# Recognition of acylphosphatase by a nanobody

A surface that mixes charged and nonpolar groups poses a problem for any binder, which must cover the hydrocarbon without leaving the neighbouring polar groups stripped of water and unpaired. The site on acylphosphatase considered here was of this kind, with isoleucines lying among acidic, basic and amide side chains where a helix met the edge of a sheet.

Target sequence: MSDQRIHIFVTGKVQGVFFRQTLKTMAEKNNIFGWVKNLKDGRVEAVLEGNQEKISRMIEWSHGGPPNAQVEDVEIRNETFIGEFSKFDVLY

Starting nanobody (VHH) sequence: QVKLQQSGGGLVQPGGSLRLSCAASESVPNIVLRGWYRQAPGNQRELVATIFDSGRIKYADSVKGRFTISRDNAKNTVYLQMNNLEPGDTAVYYCNLYRWDGGGTLVEYWGQGTQVTVSS

Backbone model:
Amino acid sequence: MSDQRIHIFVTGKVQGVFFRQTLKTMAEKNNIFGWVKNLKDGRVEAVLEGNQEKISRMIEWSHGGPPNAQVEDVEIRNETFIGEFSKFDVLY
Amino acid sequence: QVKLQQSGGGLVQPGGSLRLSCAASESVPNIVLRGWYRQAPGNQRELVATIFDSGRIKYADSVKGRFTISRDNAKNTVYLQMNNLEPGDTAVYYCNLYRWDGGGTLVEYWGQGTQVTVSS
């Protein structure tokens, strides 16, 4: 399977619970590149580039998040794969 | 085109039970997840339960212990068993399905919705 790129938005009790840092750890374990950041409206936003099967695992993880998170929704958008990232960053 | 056909729902008293069904019109390859959302008037659609192709399940905190998601892949169907229903569970319930198509696009399908009303 070729590499894909998705853009997600996570709604719920997802800030201040180590969501971004744990997502970075999961992304690194799965060779997923991109970034994650907190939005002013309380959501978490991320871009994930990598292998299709590994992206599916990241989508699964994002529906639960870290232990103290309460995820109410995960919005998923397809994007064209660019291959522009060489690491996964937490953005502020 | 895959279609998701919902059935079940209706009017029930508090404490009652209902079972919702969501059948795909054909076998669907490369499923990532199937889930249930609900939407009450004036509210945003909210996640209720998700079952992943791996078999892992996630529930919203508000329904844990009362609702059970399950699947029957031979029938291309996902279910939501709803027990101990409360007035706050009143909503239109929607099923959804995400899959990878053959071109590497993540495609989303939604059912038509079914009303669940919990009142005395």
């Amino acid at each position: 399977m070729s590499d894909q790129r998705i853009h997600i938005f996570v709604t719920g009790k997802v800030q201040g619970v180590f969501f971004r840092q744990t997502l970075k750890t999961m992304a690194e374990k799965n060779n997923i590149f991109g970034w994650v950041k907190n939005l002013k409206d309380g959501r978490v936003e991320a871009v994930l580039e990598g292998n299709q099967e590994k992206i599916s695992r990241m989508i699964e993880w994002s529906h639960g998040g870290p232990p103290n998170a309460q995820v109410e929704d995960v919005e998923i958008r397809n994007e064209t794969f660019i291959g522009e990232f060489s690491k996964f960053d937490v953005l502020y | 085109q895959v279609k998701l056909q919902q059935s079940g729902g209706g009017l029930v008293q508090p404490g009652g039970s209902l079972r919702l069904s969501c059948a795909a019109s054909e076998s669907v390859p490369n499923i990532v997840l199937r889930g249930w959302y609900r939407q009450a008037p004036g509210n945003q659609r909210e996640l209720v339960a998700t079952i992943f192709d791996s078999g892992r399940i996630k529930y919203a905190d508000s329904v844990k212990g009362r609702f059970t998601i399950s699947r029957d892949n031979a029938k291309n169907t996902v279910y939501l068993q709803m027990n101990n229903l409360e007035p706050g569970d009143t909503a239109v319930y929607y099923c959804n399905l995400y899959r990878w198509d053959g071109g590497g696009t993540l495609v989303e399908y939604w059912g038509q919705g079914t009303q669940v009303t919990v009142s005395s």

All structures and changes in binding came from a computational model that scored predicted interfaces, and none was measured. Numbering runs sequentially along each chain and follows no antibody scheme. Residues belong to the nanobody unless marked as the target's. Each design was compared with the best so far, called the working design, which was initially the starting nanobody.

(1) The swaps R34->M in CDR1 and D53->N in CDR2 replaced residues that had no steady contact with the target. Predicted affinity was far lower, and the starting design stayed. The variant could not be placed reliably on the target, and the contacts did not explain why removing these charges was so costly.

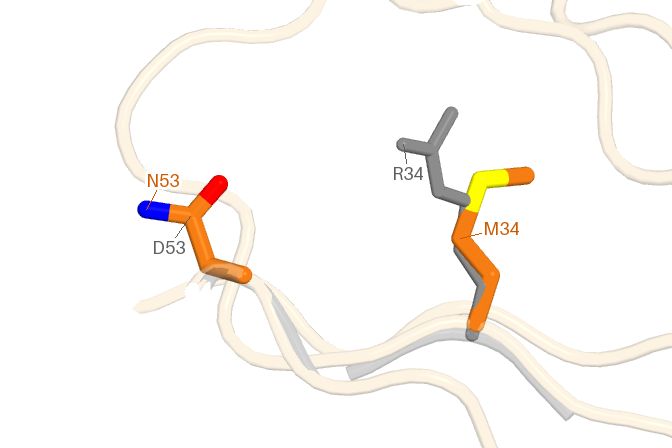
D53->N and R34->M laid onto the earlier pose, with old side chains gray and new ones orange; target residues, blue in the close-ups, are too distant to appear here. Only one of the repeated predictions is pictured each time, with dashes for its possible hydrogen bonds; some don't hold up in repeat predictions, and the text doesn't count them.

(2) This design combined P29->S in CDR1 with S54->T in CDR2. P29 had no lasting partner, while S54 hydrogen-bonded to target E60 on the helix. The pair was expected to enhance affinity, and both swaps entered the working design. S29 remained unengaged, and T54 kept the hydrogen bond. Threonine's extra methyl group may have steadied the hydroxyl against the helix, although the effects of the two swaps could not be separated.

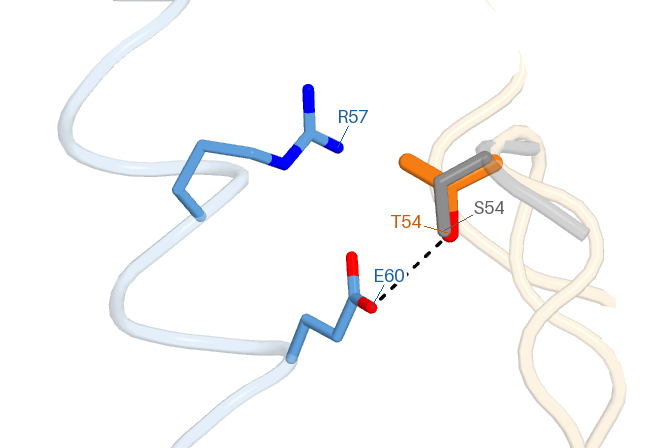
S54->T with target R57 and E60.

(3) R34->T changed a residue without a regular target partner, and Y98->F removed the hydroxyl from a CDR3 ring resting on target I76. The design underperformed in silico and was set aside. F98 still lay against target I76, T34 made no steady contact, and G104 gained a backbone hydrogen bond to target Q4. These contacts gave no evident reason for the decline.

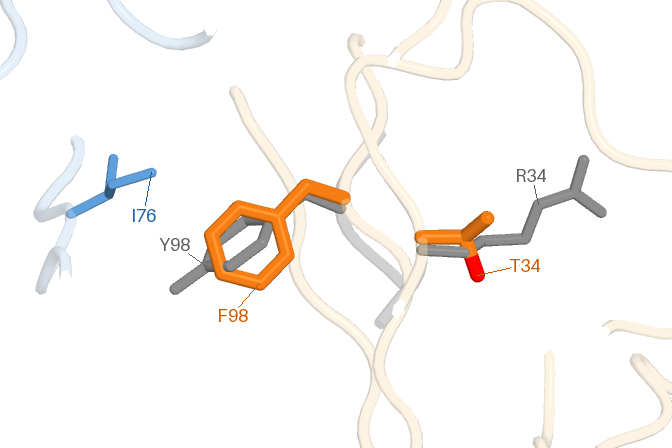
Y98->F and R34->T with target I76.

(4) Here Y98->F, at the contact with target I76, accompanied L33->Y in CDR1, where leucine only grazed target I59 and H63. Predicted affinity decreased sharply, and neither swap was kept. No dependable binding arrangement emerged. A tyrosine may have been too bulky at position 33, but the missing hydroxyl at 98 could also have contributed.

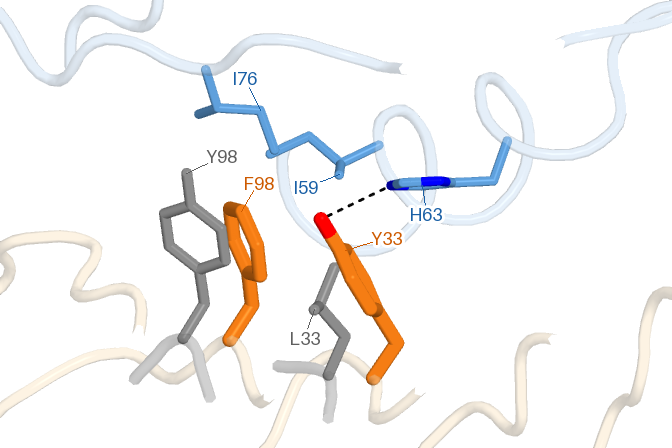
L33->Y and Y98->F with target I59, H63 and I76.

(5) V32->N and T54->Q introduced amides opposite the helix, where V32 of CDR1 leaned on target S56 and T54 hydrogen-bonded to target E60. The design was far inferior by the score and was dropped, its position on the target uncertain. Asparagine probably made a poor substitute for valine's nonpolar surface, and glutamine may have been too long to reproduce the threonine hydrogen bond.

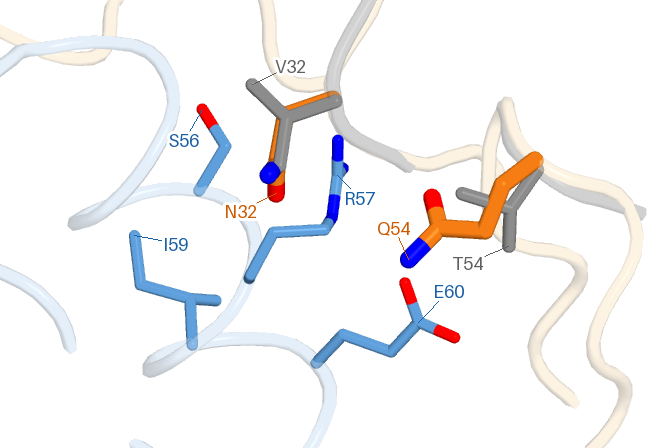
T54->Q and V32->N laid onto the earlier pose, with target S56, R57, I59 and E60.

(6) K58->A shortened a CDR2 lysine that hydrogen-bonded to the backbone of target H63 and V71, and T105->G removed a CDR3 side chain lying against target N78. Together they were expected to reduce affinity greatly, so the working design stood. The model found no convincing placement. Loss of either contact was a plausible cause, and glycine may also have loosened the loop.

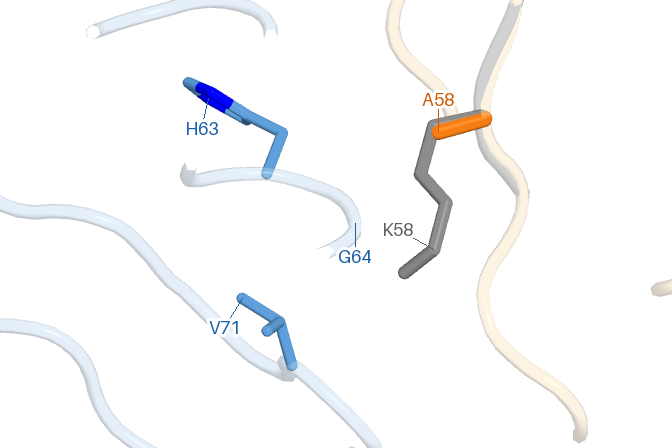
K58->A laid onto the earlier pose, with target H63, G64 and V71.

(7) T54->S restored serine at the hydrogen bond to target E60, while G104->N added a side chain where CDR3 brushed target Q4 and Q52. Predicted affinity was much lower, and the pair was discarded. S54 nevertheless kept its hydrogen bond, N104 formed one with target S2, and K58 settled against target H63. The new contacts apparently did not repay the loss of the threonine methyl, of glycine's backbone freedom, or of both.

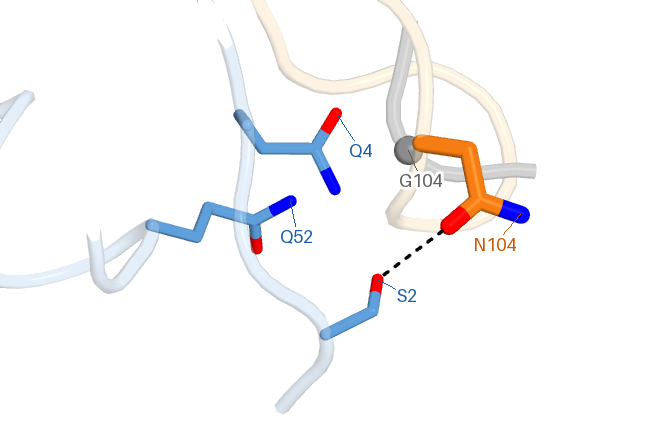
G104->N with target S2, Q4 and Q52.

(8) L33->N replaced the leucine that skimmed target I59 and H63, and F52->Y added a hydroxyl to the CDR2 ring covering target E60 and H63. This design underperformed badly in silico and was not retained. With no reliable complex to inspect, the cause remained open. A polar residue at 33 might have unsettled CDR1, or the new hydroxyl might have lacked room.

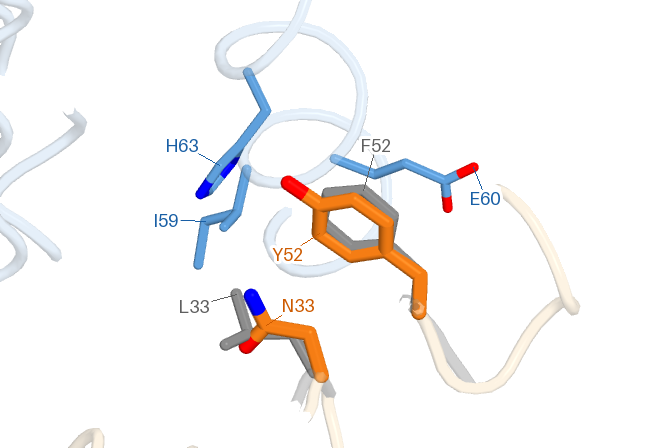
F52->Y and L33->N laid onto the earlier pose, with target I59, E60 and H63.

(9) F52->Y and T54->F altered both the ring lying over target E60 and H63 and the hydroxyl bonded to that same glutamate. A large decrease in predicted affinity left the working design unchanged. The variant had no well-defined pose. Phenylalanine could not supply threonine's side-chain hydrogen bond, and two neighbouring rings may have crowded the helix.

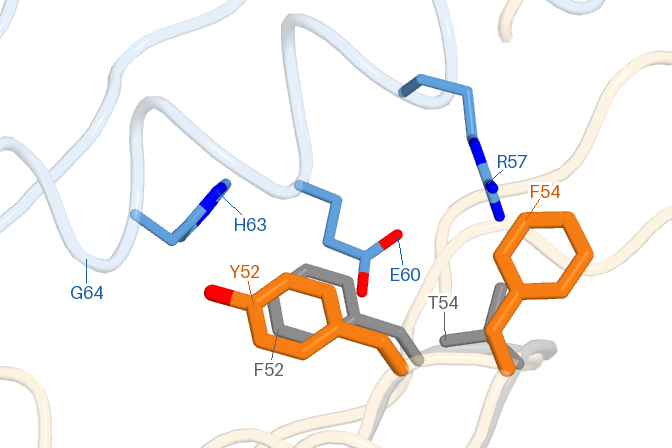
F52->Y and T54->F with target R57, E60, H63 and G64.

(10) In this design F52->Y, over target E60 and H63, was paired with W100->E. The CDR3 tryptophan had lain against target Q4, Q52 and I55 and hydrogen-bonded to target S56. By the score the result was greatly inferior, and it was rejected. Its binding geometry was unresolved. Glutamate offers neither the broad face of an indole nor its hydrogen-bond donor, a likely penalty on top of any from Y52.

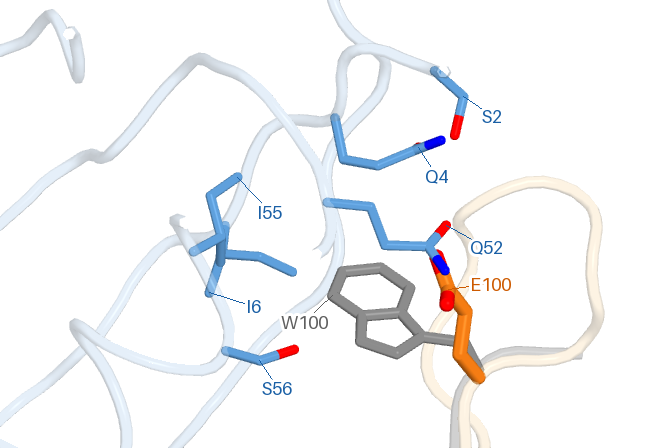
W100->E laid onto the earlier pose, with target S2, Q4, I6, Q52, I55 and S56.

(11) R34->T in CDR1 and I57->T in CDR2 placed threonines at positions lacking steady target contact. Predicted affinity increased, and this became the working design, with S29 and T54 retained. Neither new threonine engaged the target consistently, but V32 now reached target I59 and L106 rested against target N78. The benefit was probably indirect, through the seating of the loops. Since R34->T had also appeared in the unsuccessful design 3, it could not be called favorable by itself.

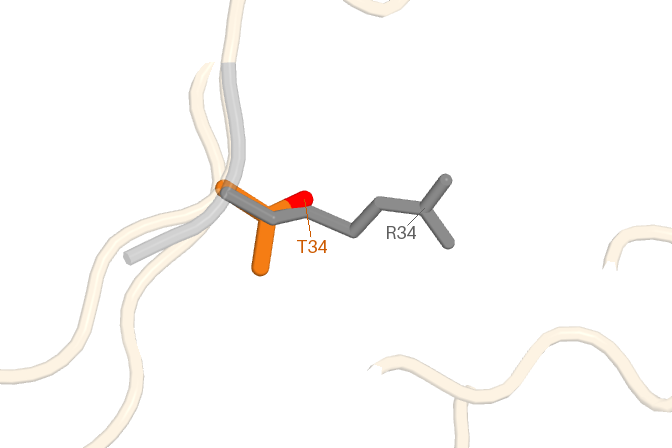
R34->T, with no target residue near enough to be drawn.

(12) F52->Y, at the contact with target E60 and H63, was next combined with L106->R in CDR3. L106 had lain against target N78 and shared a backbone hydrogen bond with it. The swaps were expected to reduce affinity severely and were not adopted. No trustworthy pose was obtained. A long, charged arginine may have disturbed the contact at the sheet edge, although every design containing Y52 had fared poorly.

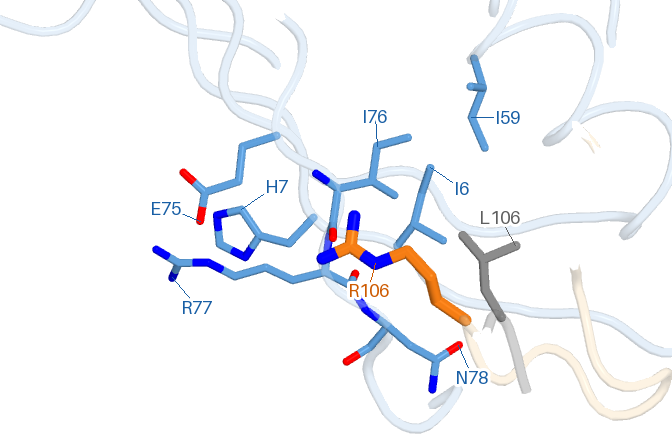
L106->R laid onto the earlier pose, with target I6, H7, I59 and E75 through N78.

(13) T54->S trimmed a threonine that now pressed against target R57 and E60 while hydrogen-bonding to the latter, and T57->L changed a residue with no steady partner. Predicted affinity was far lower, so design 11 remained the working design. S54 preserved the hydrogen bond but lost the packing. D53 also lost its salt bridge to target R57, along with its proximity to the like charge of target E60. This suggested that close seating of CDR2 mattered beyond the hydrogen bond, though either swap could have disturbed it.

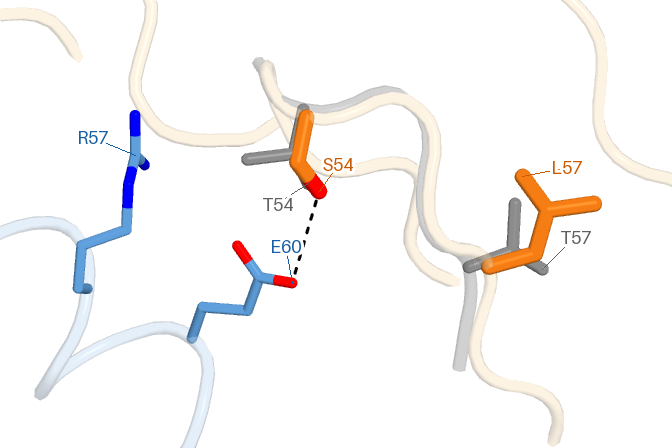
T54->S and T57->L with target R57 and E60.

(14) T34->R restored arginine at a position without stable target contact, and T54->S removed the methyl from the residue nestled against target R57 and E60. The design underperformed by a wide margin in silico and was discarded. The nanobody shifted on the target. S54 still bonded to target E60, but D53 drew away from target R57 and E60, and T105 left target N78. The repeated loss of the salt bridge with serine pointed to a role for the methyl, while R34 may have contributed to the shift.

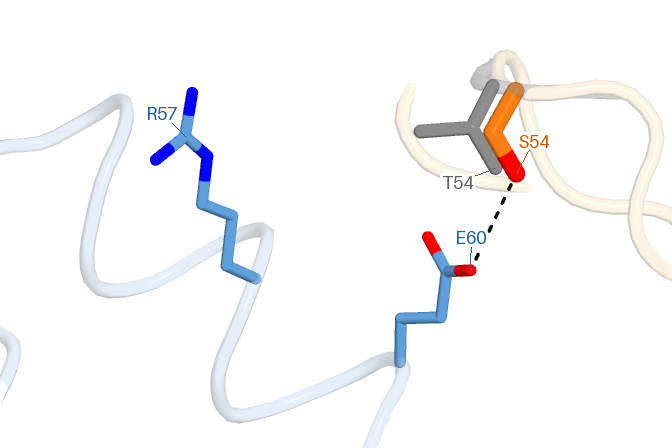
T54->S with target R57 and E60.

(15) T54->W put an indole at the contact with target R57 and E60, and K58->T replaced a lysine that by then only grazed target H63 and G64. Predicted affinity decreased steeply, and neither swap was carried forward. The model could not settle on a placement. Tryptophan was probably too large for the space that threonine filled, though a cost from the lysine swap could not be excluded.

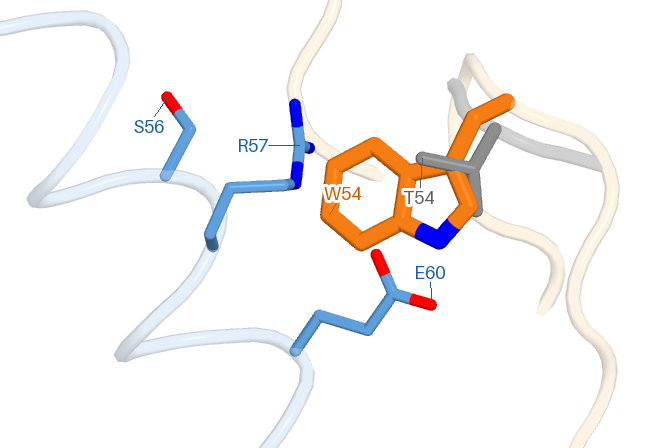
T54->W laid onto the earlier pose, with target S56, R57 and E60.

(16) T54->V exchanged the hydroxyl bonded to target E60 for a methyl, and R56->H replaced a CDR2 arginine that lay along the same glutamate and formed a salt bridge with it. The design proved far inferior by the score and was set aside. No credible pose was found. Valine preserves threonine's shape without its hydrogen bond, and histidine is shorter than arginine and mostly neutral, so the carboxylate was probably left short of partners.

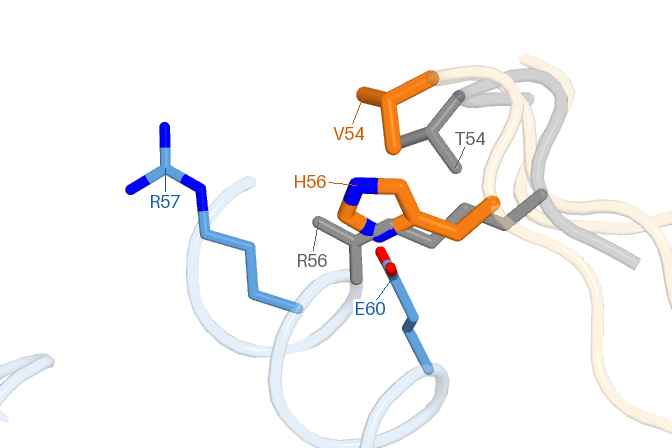
T54->V and R56->H with target R57 and E60.

The best design overall was design 11, which carried P29->S, R34->T, S54->T and I57->T. Its predicted affinity was far higher than that of the starting nanobody, and its interface was modelled with moderate confidence.

Final sequence: QVKLQQSGGGLVQPGGSLRLSCAASESVSNIVLTGWYRQAPGNQRELVATIFDTGRTKYADSVKGRFTISRDNAKNTVYLQMNNLEPGDTAVYYCNLYRWDGGGTLVEYWGQGTQVTVSS

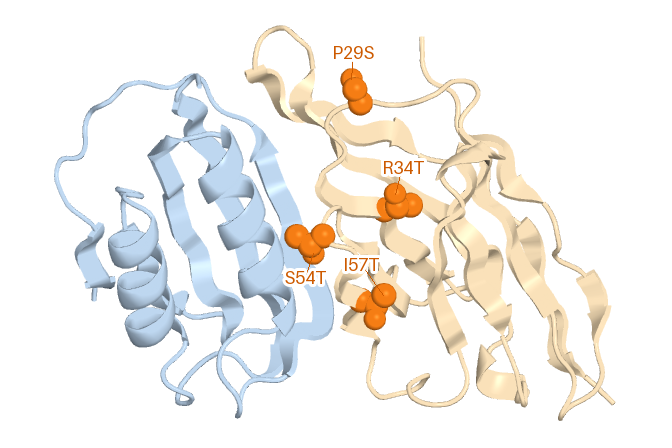
The final complex, with the target pale blue, the nanobody pale orange and the side chains that differ from the start shown as orange spheres.

Against this target, the predictions favored a close-fitting CDR2 around target E60: phenylalanine at 52, a small branched hydroxyl residue, threonine, at 54, and arginine at 56 for the salt bridge. D53 paired with target R57 despite lying near the glutamate. Elsewhere the preferred interface used a compact nonpolar V32 against target S56 and I59, and the broad, hydrogen-bonding ring of W100 across target Q4, Q52, I55 and S56. Along the sheet, Y98 covered target I76, T105 and L106 met target N78, and framework Y37 hydrogen-bonded to target D73. Threonines at 34 and 57 were favored as a pair, without steady contacts of their own.

The predictions disfavored every design that put tyrosine at 52 or phenylalanine at 98, or that replaced T54, L33 or K58. They also went against designs that placed polar or charged groups at the hydrophobic positions 32, 100 and 106. Because all swaps came in pairs, these cautions apply most firmly to the combinations tested. The pattern favored keeping the hydrophobic contacts intact and giving target E60 both snug packing and polar partners.